Nanobody mutations at the surface of the enterocin A immunity protein

The starting design is a nanobody (VHH) modelled against a mostly helical patch of the enterocin A immunity protein from Lactobacillus. Every structure and every change in binding described here is predicted, not measured.

Target: MKREKPKTVLLAEINACLQEPISAKEKRIFLLAKRYLEKKKYLSAIVSSLQNALTPLAIREELSDGGKKIYRLLLDPKFPGKRRFGVGIMSLFRG

Starting design: DVQLQASGGGSVQAGGSLRLSCVASQNLSIFFGLGWYRQVPGSQRERVALIVHRRIVYAGSVEGRFTISRDNAKNSIYLQMNNLKPEDSAVYYCRALSLGSYWGQGTQVTVSS

Structure prediction before any mutation:
Amino acid sequence: MKREKPKTVLLAEINACLQEPISAKEKRIFLLAKRYLEKKKYLSAIVSSLQNALTPLAIREELSDGGKKIYRLLLDPKFPGKRRFGVGIMSLFRG
Amino acid sequence: DVQLQASGGGSVQAGGSLRLSCVASQNLSIFFGLGWYRQVPGSQRERVALIVHRRIVYAGSVEGRFTISRDNAKNSIYLQMNNLKPEDSAVYYCRALSLGSYWGQGTQVTVSS
């Protein structure tokens, strides 16, 4: 029980954030991500889309506290849901 | 409990170069943003350069002359400042962004004409 599935963790954080007073921009981003998570879309694609959508808000310092928590999670290299395609994947295609 | 220690300031003639360093007491991976800001007396701090994820942004006045970089092994952030102008004279501060916002102590840069 100590290790939750990455999708479950991300969905829980999004649901918590949606209960907070967040901007319309954040709300639209997180509602779309929630819909994709519930539709069992590939987690790596959802993570990438969230990173791309949230980065401009991070640069402008417009993220809510909940938004910052999600953004930090998405960028943490130890986040268990991230695919680890790094050198291993590239080596296979090169070799 | 994040501490940032900036250094590398000094005096230089216009056209010269300086490299600022900032050492964090924590692994840089805990921050989603890392940047440099500057302030002249009587003005608000202005952002000079910022790394967020895979994006780097610069103030228009320094683009092409300044380069922000990081060394995760040394927990360090750098600002390489080339072709310095008197208008670049300021106290420079490094900044780290996570759930909180953390500032280093300032380091003075003085550019004489």

Residues are numbered sequentially along each chain, without an antibody numbering scheme, and all mutations are in the binder.

In CDR1, binder F32 lies against target A58, K68 and Y71, while I30 makes a backbone hydrogen bond to target R72. In CDR2, V52, R55 and V57 gather around target I59, with V52 also reaching target Y71 and R55 target T55; H53 rests on target L75. In CDR3, R95 forms a salt bridge with target E61, and L99 lies along target K68 and K69. The framework adds hydrogen bonds from Y37 to target E61 and from R47 to the backbone of target I59. This design is the first running best, and each trial mutates the running best and is compared with it.

1. I to R at position 30 leaves computed binding about level. The backbone hydrogen bond to target R72 gives way to a glancing contact with that residue, which suggests that the isoleucine contributes little. The starting design stays.

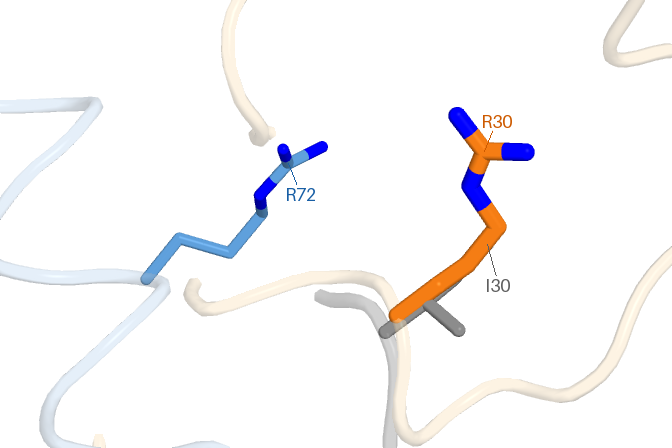
I to R at position 30 near target R72, with the old side chain gray, the new one orange and target residues blue. These views use one predicted model apiece and draw its polar contacts as dashes; the description keeps to bonds found in a majority of the models.

2. I to V at position 30 with V to H at position 52 is strongly disfavored by the calculation. The variant cannot be placed reliably, so its contacts are unknown. A larger, polar histidine may fit poorly where valine meets target I59 and Y71, but the mutations are not tested separately. Neither is kept.

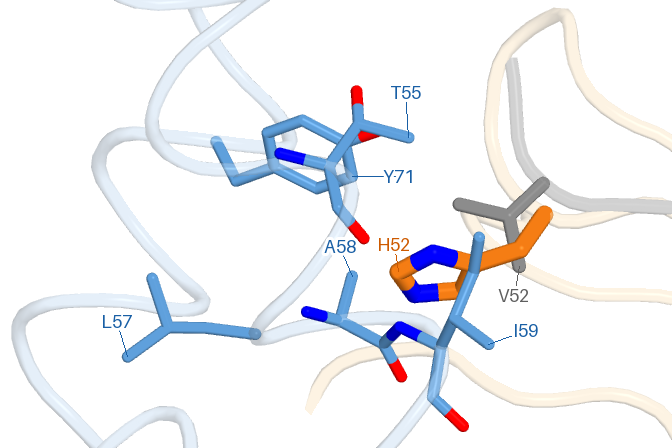
V to H at position 52, overlaid on the earlier pose, with target T55, A58, I59 and Y71.

3. With I to W at position 30 and L to M at position 97, computed binding goes up. The tryptophan lies against target R72, and the methionine reaches target E61, whereas the leucine has no lasting contact. An aromatic face suits arginine, and a flexible methionine can follow the carbon stem of glutamate, so either could account for the gain. Both enter the running best.

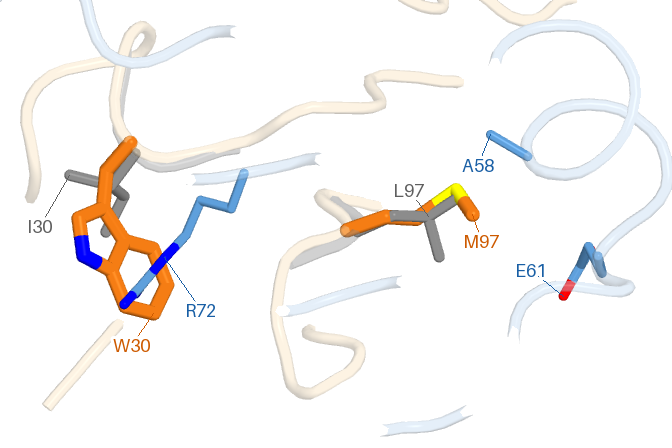
I to W at position 30 and L to M at position 97, with target A58, E61 and R72.

4. H to I at position 53 is predicted to be helpful. Histidine rests only on target L75; isoleucine fits against target Q51, Y71 and L75 and makes backbone hydrogen bonds to target T55 and Y71. As the binder shifts, its F32 meets target R72 and its R54 hydrogen bonds to target Q51, although V52 leaves target Y71. A branched nonpolar side chain probably seats the loop better on this partly hydrophobic surface. I53 is carried forward.

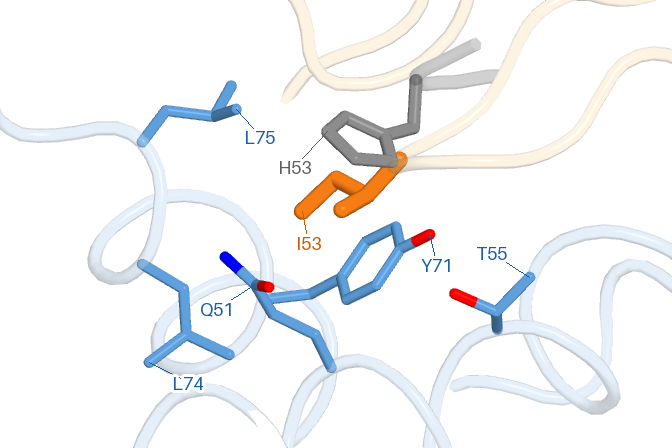
H to I at position 53 among target Q51, T55, Y71, L74 and L75.

5. The combination of S to T at position 29, I to L at position 53 and R to K at position 55 scores below the running best. Leucine keeps isoleucine's neighbors but loses the backbone hydrogen bonds. Binder K55 holds target T55 without reaching I59, and position 29 remains peripheral. Elsewhere, binder M97 leaves target E61, while S98 gains a hydrogen bond to target R72. The altered branching at 53 is a plausible cause, and the set is dropped.

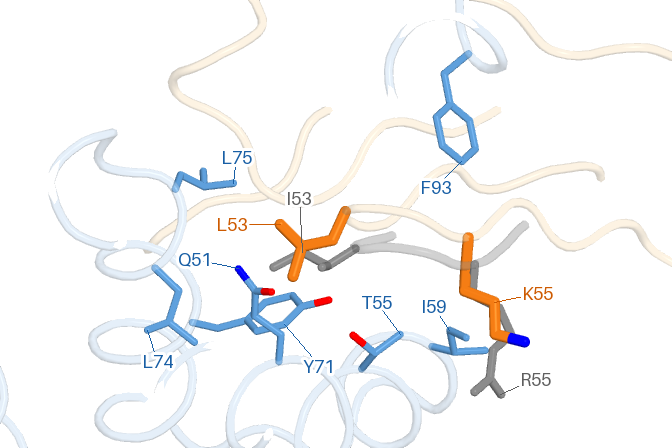
I to L at position 53 and R to K at position 55, near target Q51, T55, I59, Y71 and L75.

6. After F to N at position 32, L to R at position 50 and L to I at position 99, computed binding goes down sharply. No dependable pose emerges. Asparagine is unlikely to replace the ring that spans target K68, Y71 and R72, but a new charge near target I59 or a different shape beside target K68 and K69 could also matter. The running best stands.

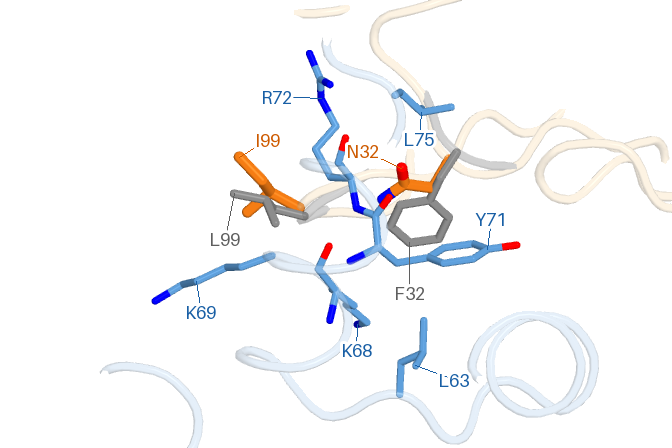
F to N at position 32 and L to I at position 99, overlaid on the earlier pose, with target K68, K69, Y71 and R72.

7. A variant with V to T at position 52, M to P at position 97 and S to I at position 98 comes out far behind in the prediction. Its placement is uncertain, so only the old contacts offer clues. Threonine would bring a hydroxyl toward nonpolar target I59, and proline may distort CDR3 where methionine meets target E61. The variant is discarded.

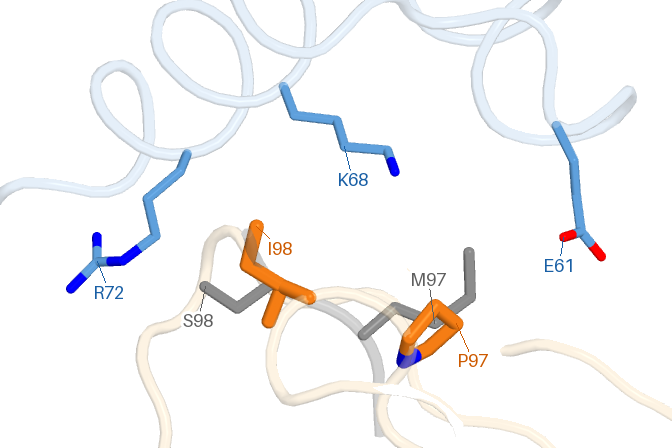
M to P at position 97 and S to I at position 98, overlaid on the earlier pose, with target E61, K68 and R72.

8. Together, L to A at position 50, R to D at position 54 and L to A at position 99 are predicted to be very harmful. Binder A50 makes no stable contact, D54 loses the hydrogen bond to target Q51, and A99 keeps target K69 but loses K68. The binder moves, loosening its I53 from target Q51 and Y71 and bringing its R95 near the like charge of target K68. The damage appears to be spread across the interface, and nothing is kept.

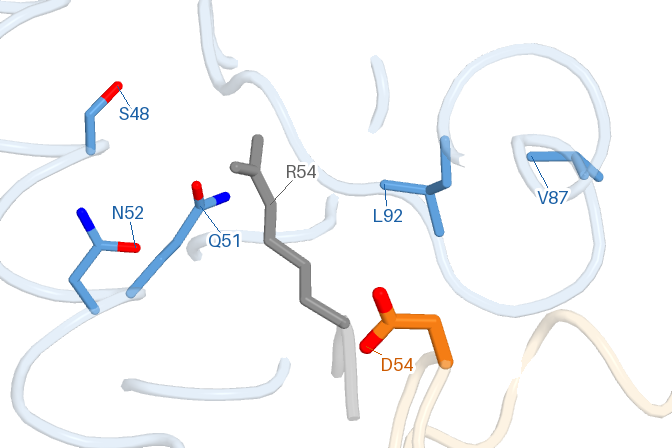
R to D at position 54 near target S48, Q51 and N52.

9. I to L at position 53 with R to K at position 95 is disfavored by the calculation. Lysine preserves the salt bridge to target E61, but leucine loses target Q51 and the backbone hydrogen bonds. In the shifted pose, binder R54, R55 and M97 also lose contacts, while F32, R47 and L50 gain some. As in trial 5, leucine seems an imperfect substitute, though neither trial isolates it. The pair is set aside.

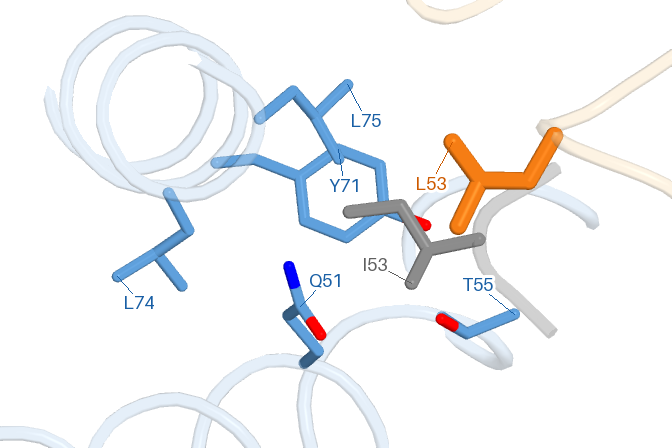
I to L at position 53 among target Q51, T55, Y71, L74 and L75.

10. R to Y at position 55 scores far below the running best. Tyrosine touches target T55 but not I59. Binder I53 and R54 lose their hydrogen bonds to target Y71 and Q51, and M97 leaves target E61. A new salt bridge from binder R47 to target E61 and extra packing by binder V52 do not compensate. The rigid ring may disturb how the rest of CDR2 sits. Arginine stays.

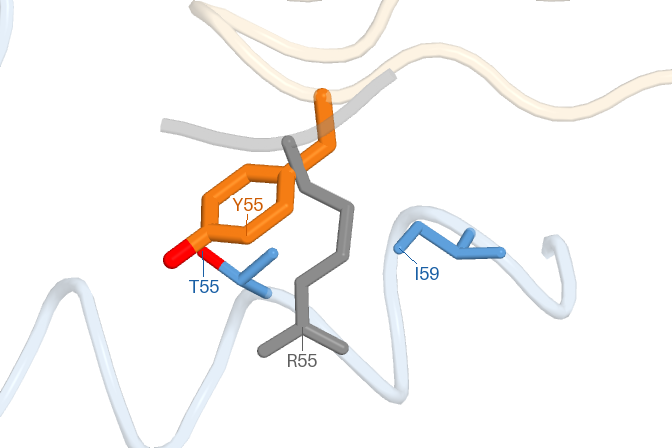
R to Y at position 55 beside target T55 and I59.

11. With R to I at position 95 alone, computed binding goes down steeply. No trustworthy pose is found, and isoleucine cannot form the salt bridge to target E61. Since lysine retains that bridge in trial 9 with a smaller setback, positive charge is probably what this position needs. R95 is retained.

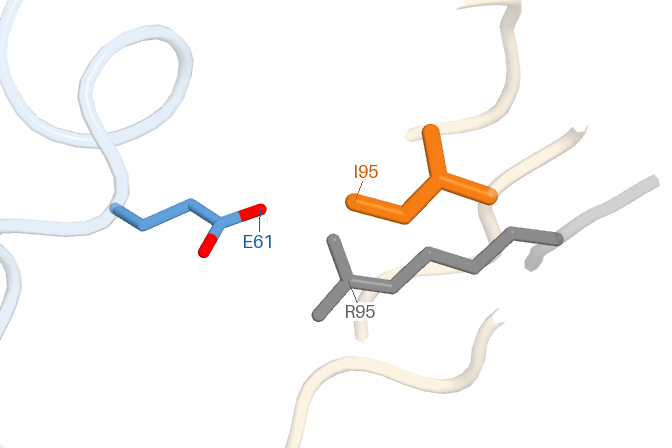
R to I at position 95 beside target E61.

12. The set of I to T at position 53, S to F at position 98 and L to Y at position 99 is heavily disfavored by the calculation. The new contacts cannot be assigned with confidence. Threonine keeps isoleucine's branching but offers less nonpolar surface to target Y71 and L75, and the added rings may crowd CDR3 near target K68. None is carried forward.

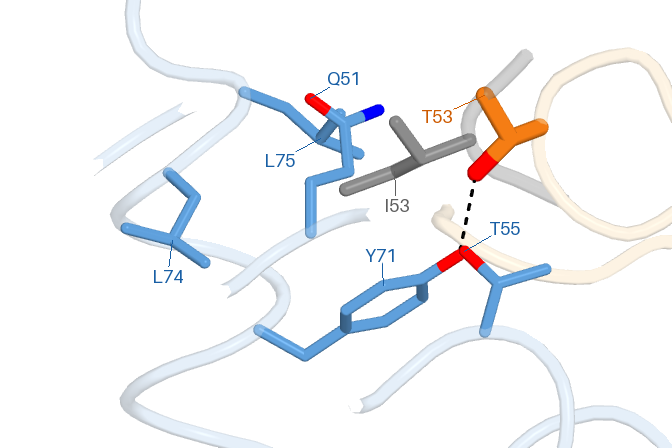
I to T at position 53 among target Q51, T55, Y71, L74 and L75.

13. Combining F to N at position 31, V to I at position 52 and L to R at position 99 puts the design far behind in the prediction. Position 31 stays marginal, and binder I52 adds target A58 to its contact with I59. Binder R99 only grazes target D65 and K68, losing leucine's packing along the lysines, perhaps through charge repulsion. The pose changes, drawing binder F32 off target R72 and I53 off target Q51. The running best is unchanged.

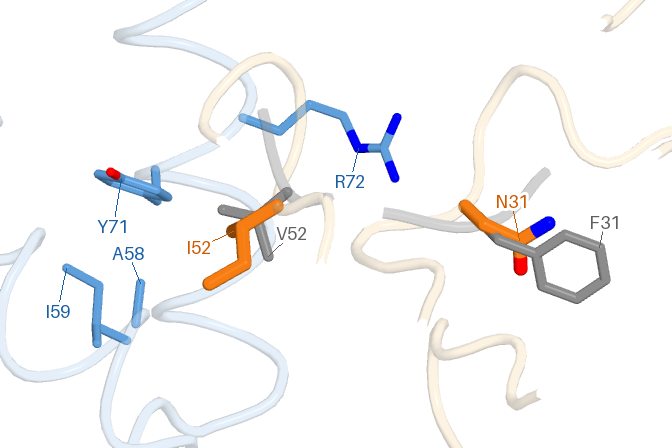
V to I at position 52 and F to N at position 31, with the old binder overlaid on the new pose, near target A58, I59, Y71 and R72.

14. A variant carrying W to Y at position 30, I to M at position 53 and L to F at position 99 scores far below the running best. Tyrosine preserves the contacts with target R72, methionine adds target L74, and phenylalanine reaches target R72 as binder F32 trades that residue for target L75. The backbone hydrogen bonds at 53 disappear, but the contacts do not clearly explain so large a fall. The variant is dropped.

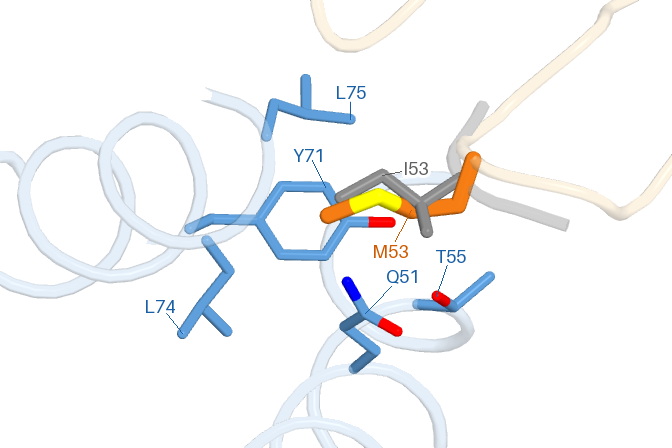
I to M at position 53 among target Q51, T55, Y71, L74 and L75.

15. S to A at position 29 with R to S at position 55 is predicted to be harmless, with no clear gain. Position 29 still skims the surface, and serine only brushes target T55, I59 and G86. The binder shifts so that its I51 and R70 meet target F85, which may offset the lost packing. A long side chain at 55 thus seems dispensable, though the running best remains as it is.

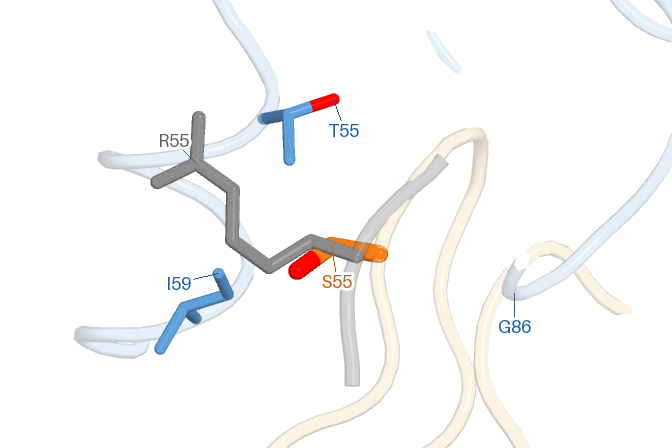
R to S at position 55 near target T55, I59 and G86.

16. With W to R at position 30, F to Y at position 31 and R to K at position 55, the design comes out ahead in the prediction. The mutated residues do not explain why: R30 sits near the like charge of target R72, Y31 only grazes target L75, and K55 keeps target T55 but loses I59. The benefit may be indirect, as binder F32 gains target L75 and I53 gains target L74, although R54 loses its hydrogen bond to target Q51. All three mutations are kept.

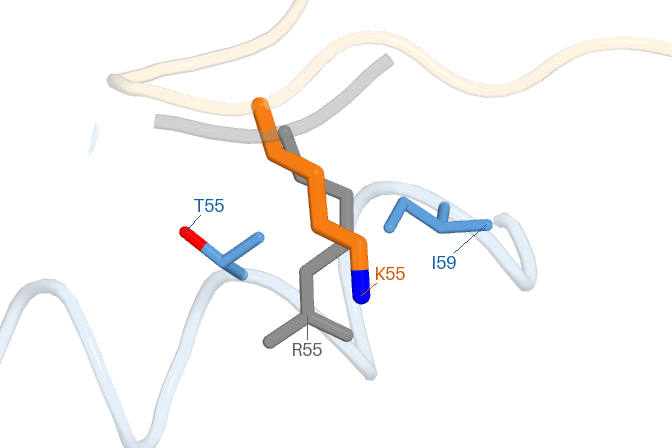
R to K at position 55 beside target T55 and I59.

The design from trial 16 is the overall best, with computed binding far above that of the start. It differs from the start by R30, Y31, I53, K55 and M97.

Final design: DVQLQASGGGSVQAGGSLRLSCVASQNLSRYFGLGWYRQVPGSQRERVALIVIRKIVYAGSVEGRFTISRDNAKNSIYLQMNNLKPEDSAVYYCRAMSLGSYWGQGTQVTVSS

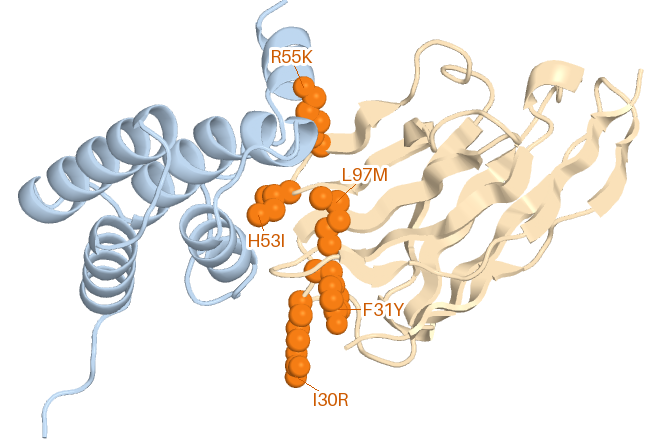
The whole final complex, with the target pale blue, the binder pale orange and side chains that differ from the start as orange spheres.

Against this target, the predictions favor a nonpolar core supported by a salt bridge. The core has isoleucine at binder position 53 against target Q51, Y71, L74 and L75, with a backbone hydrogen bond to Y71. Around it, aromatic F32 covers target K68, Y71, R72 and L75, the small valines at 52 and 57 meet target I59, and L99 follows target K68 and K69. Target E61 calls for a positive residue at binder position 95, arginine in the best design, with M97 alongside. Binder R47 and R54 add hydrogen bonds to the target backbone at I59 and K82.

Binder positions 30 and 55 are more permissive: 30 accepts isoleucine, tryptophan or arginine, and 55 accepts arginine, lysine or serine in the combinations that hold level or improve. The clearest things to avoid, each disfavored in a single-mutation comparison, are histidine at 53, tyrosine at 55 and isoleucine at 95. The predictions also favor leaving F32, V52, I53 and L99 in place, although their replacements are tested only alongside other mutations.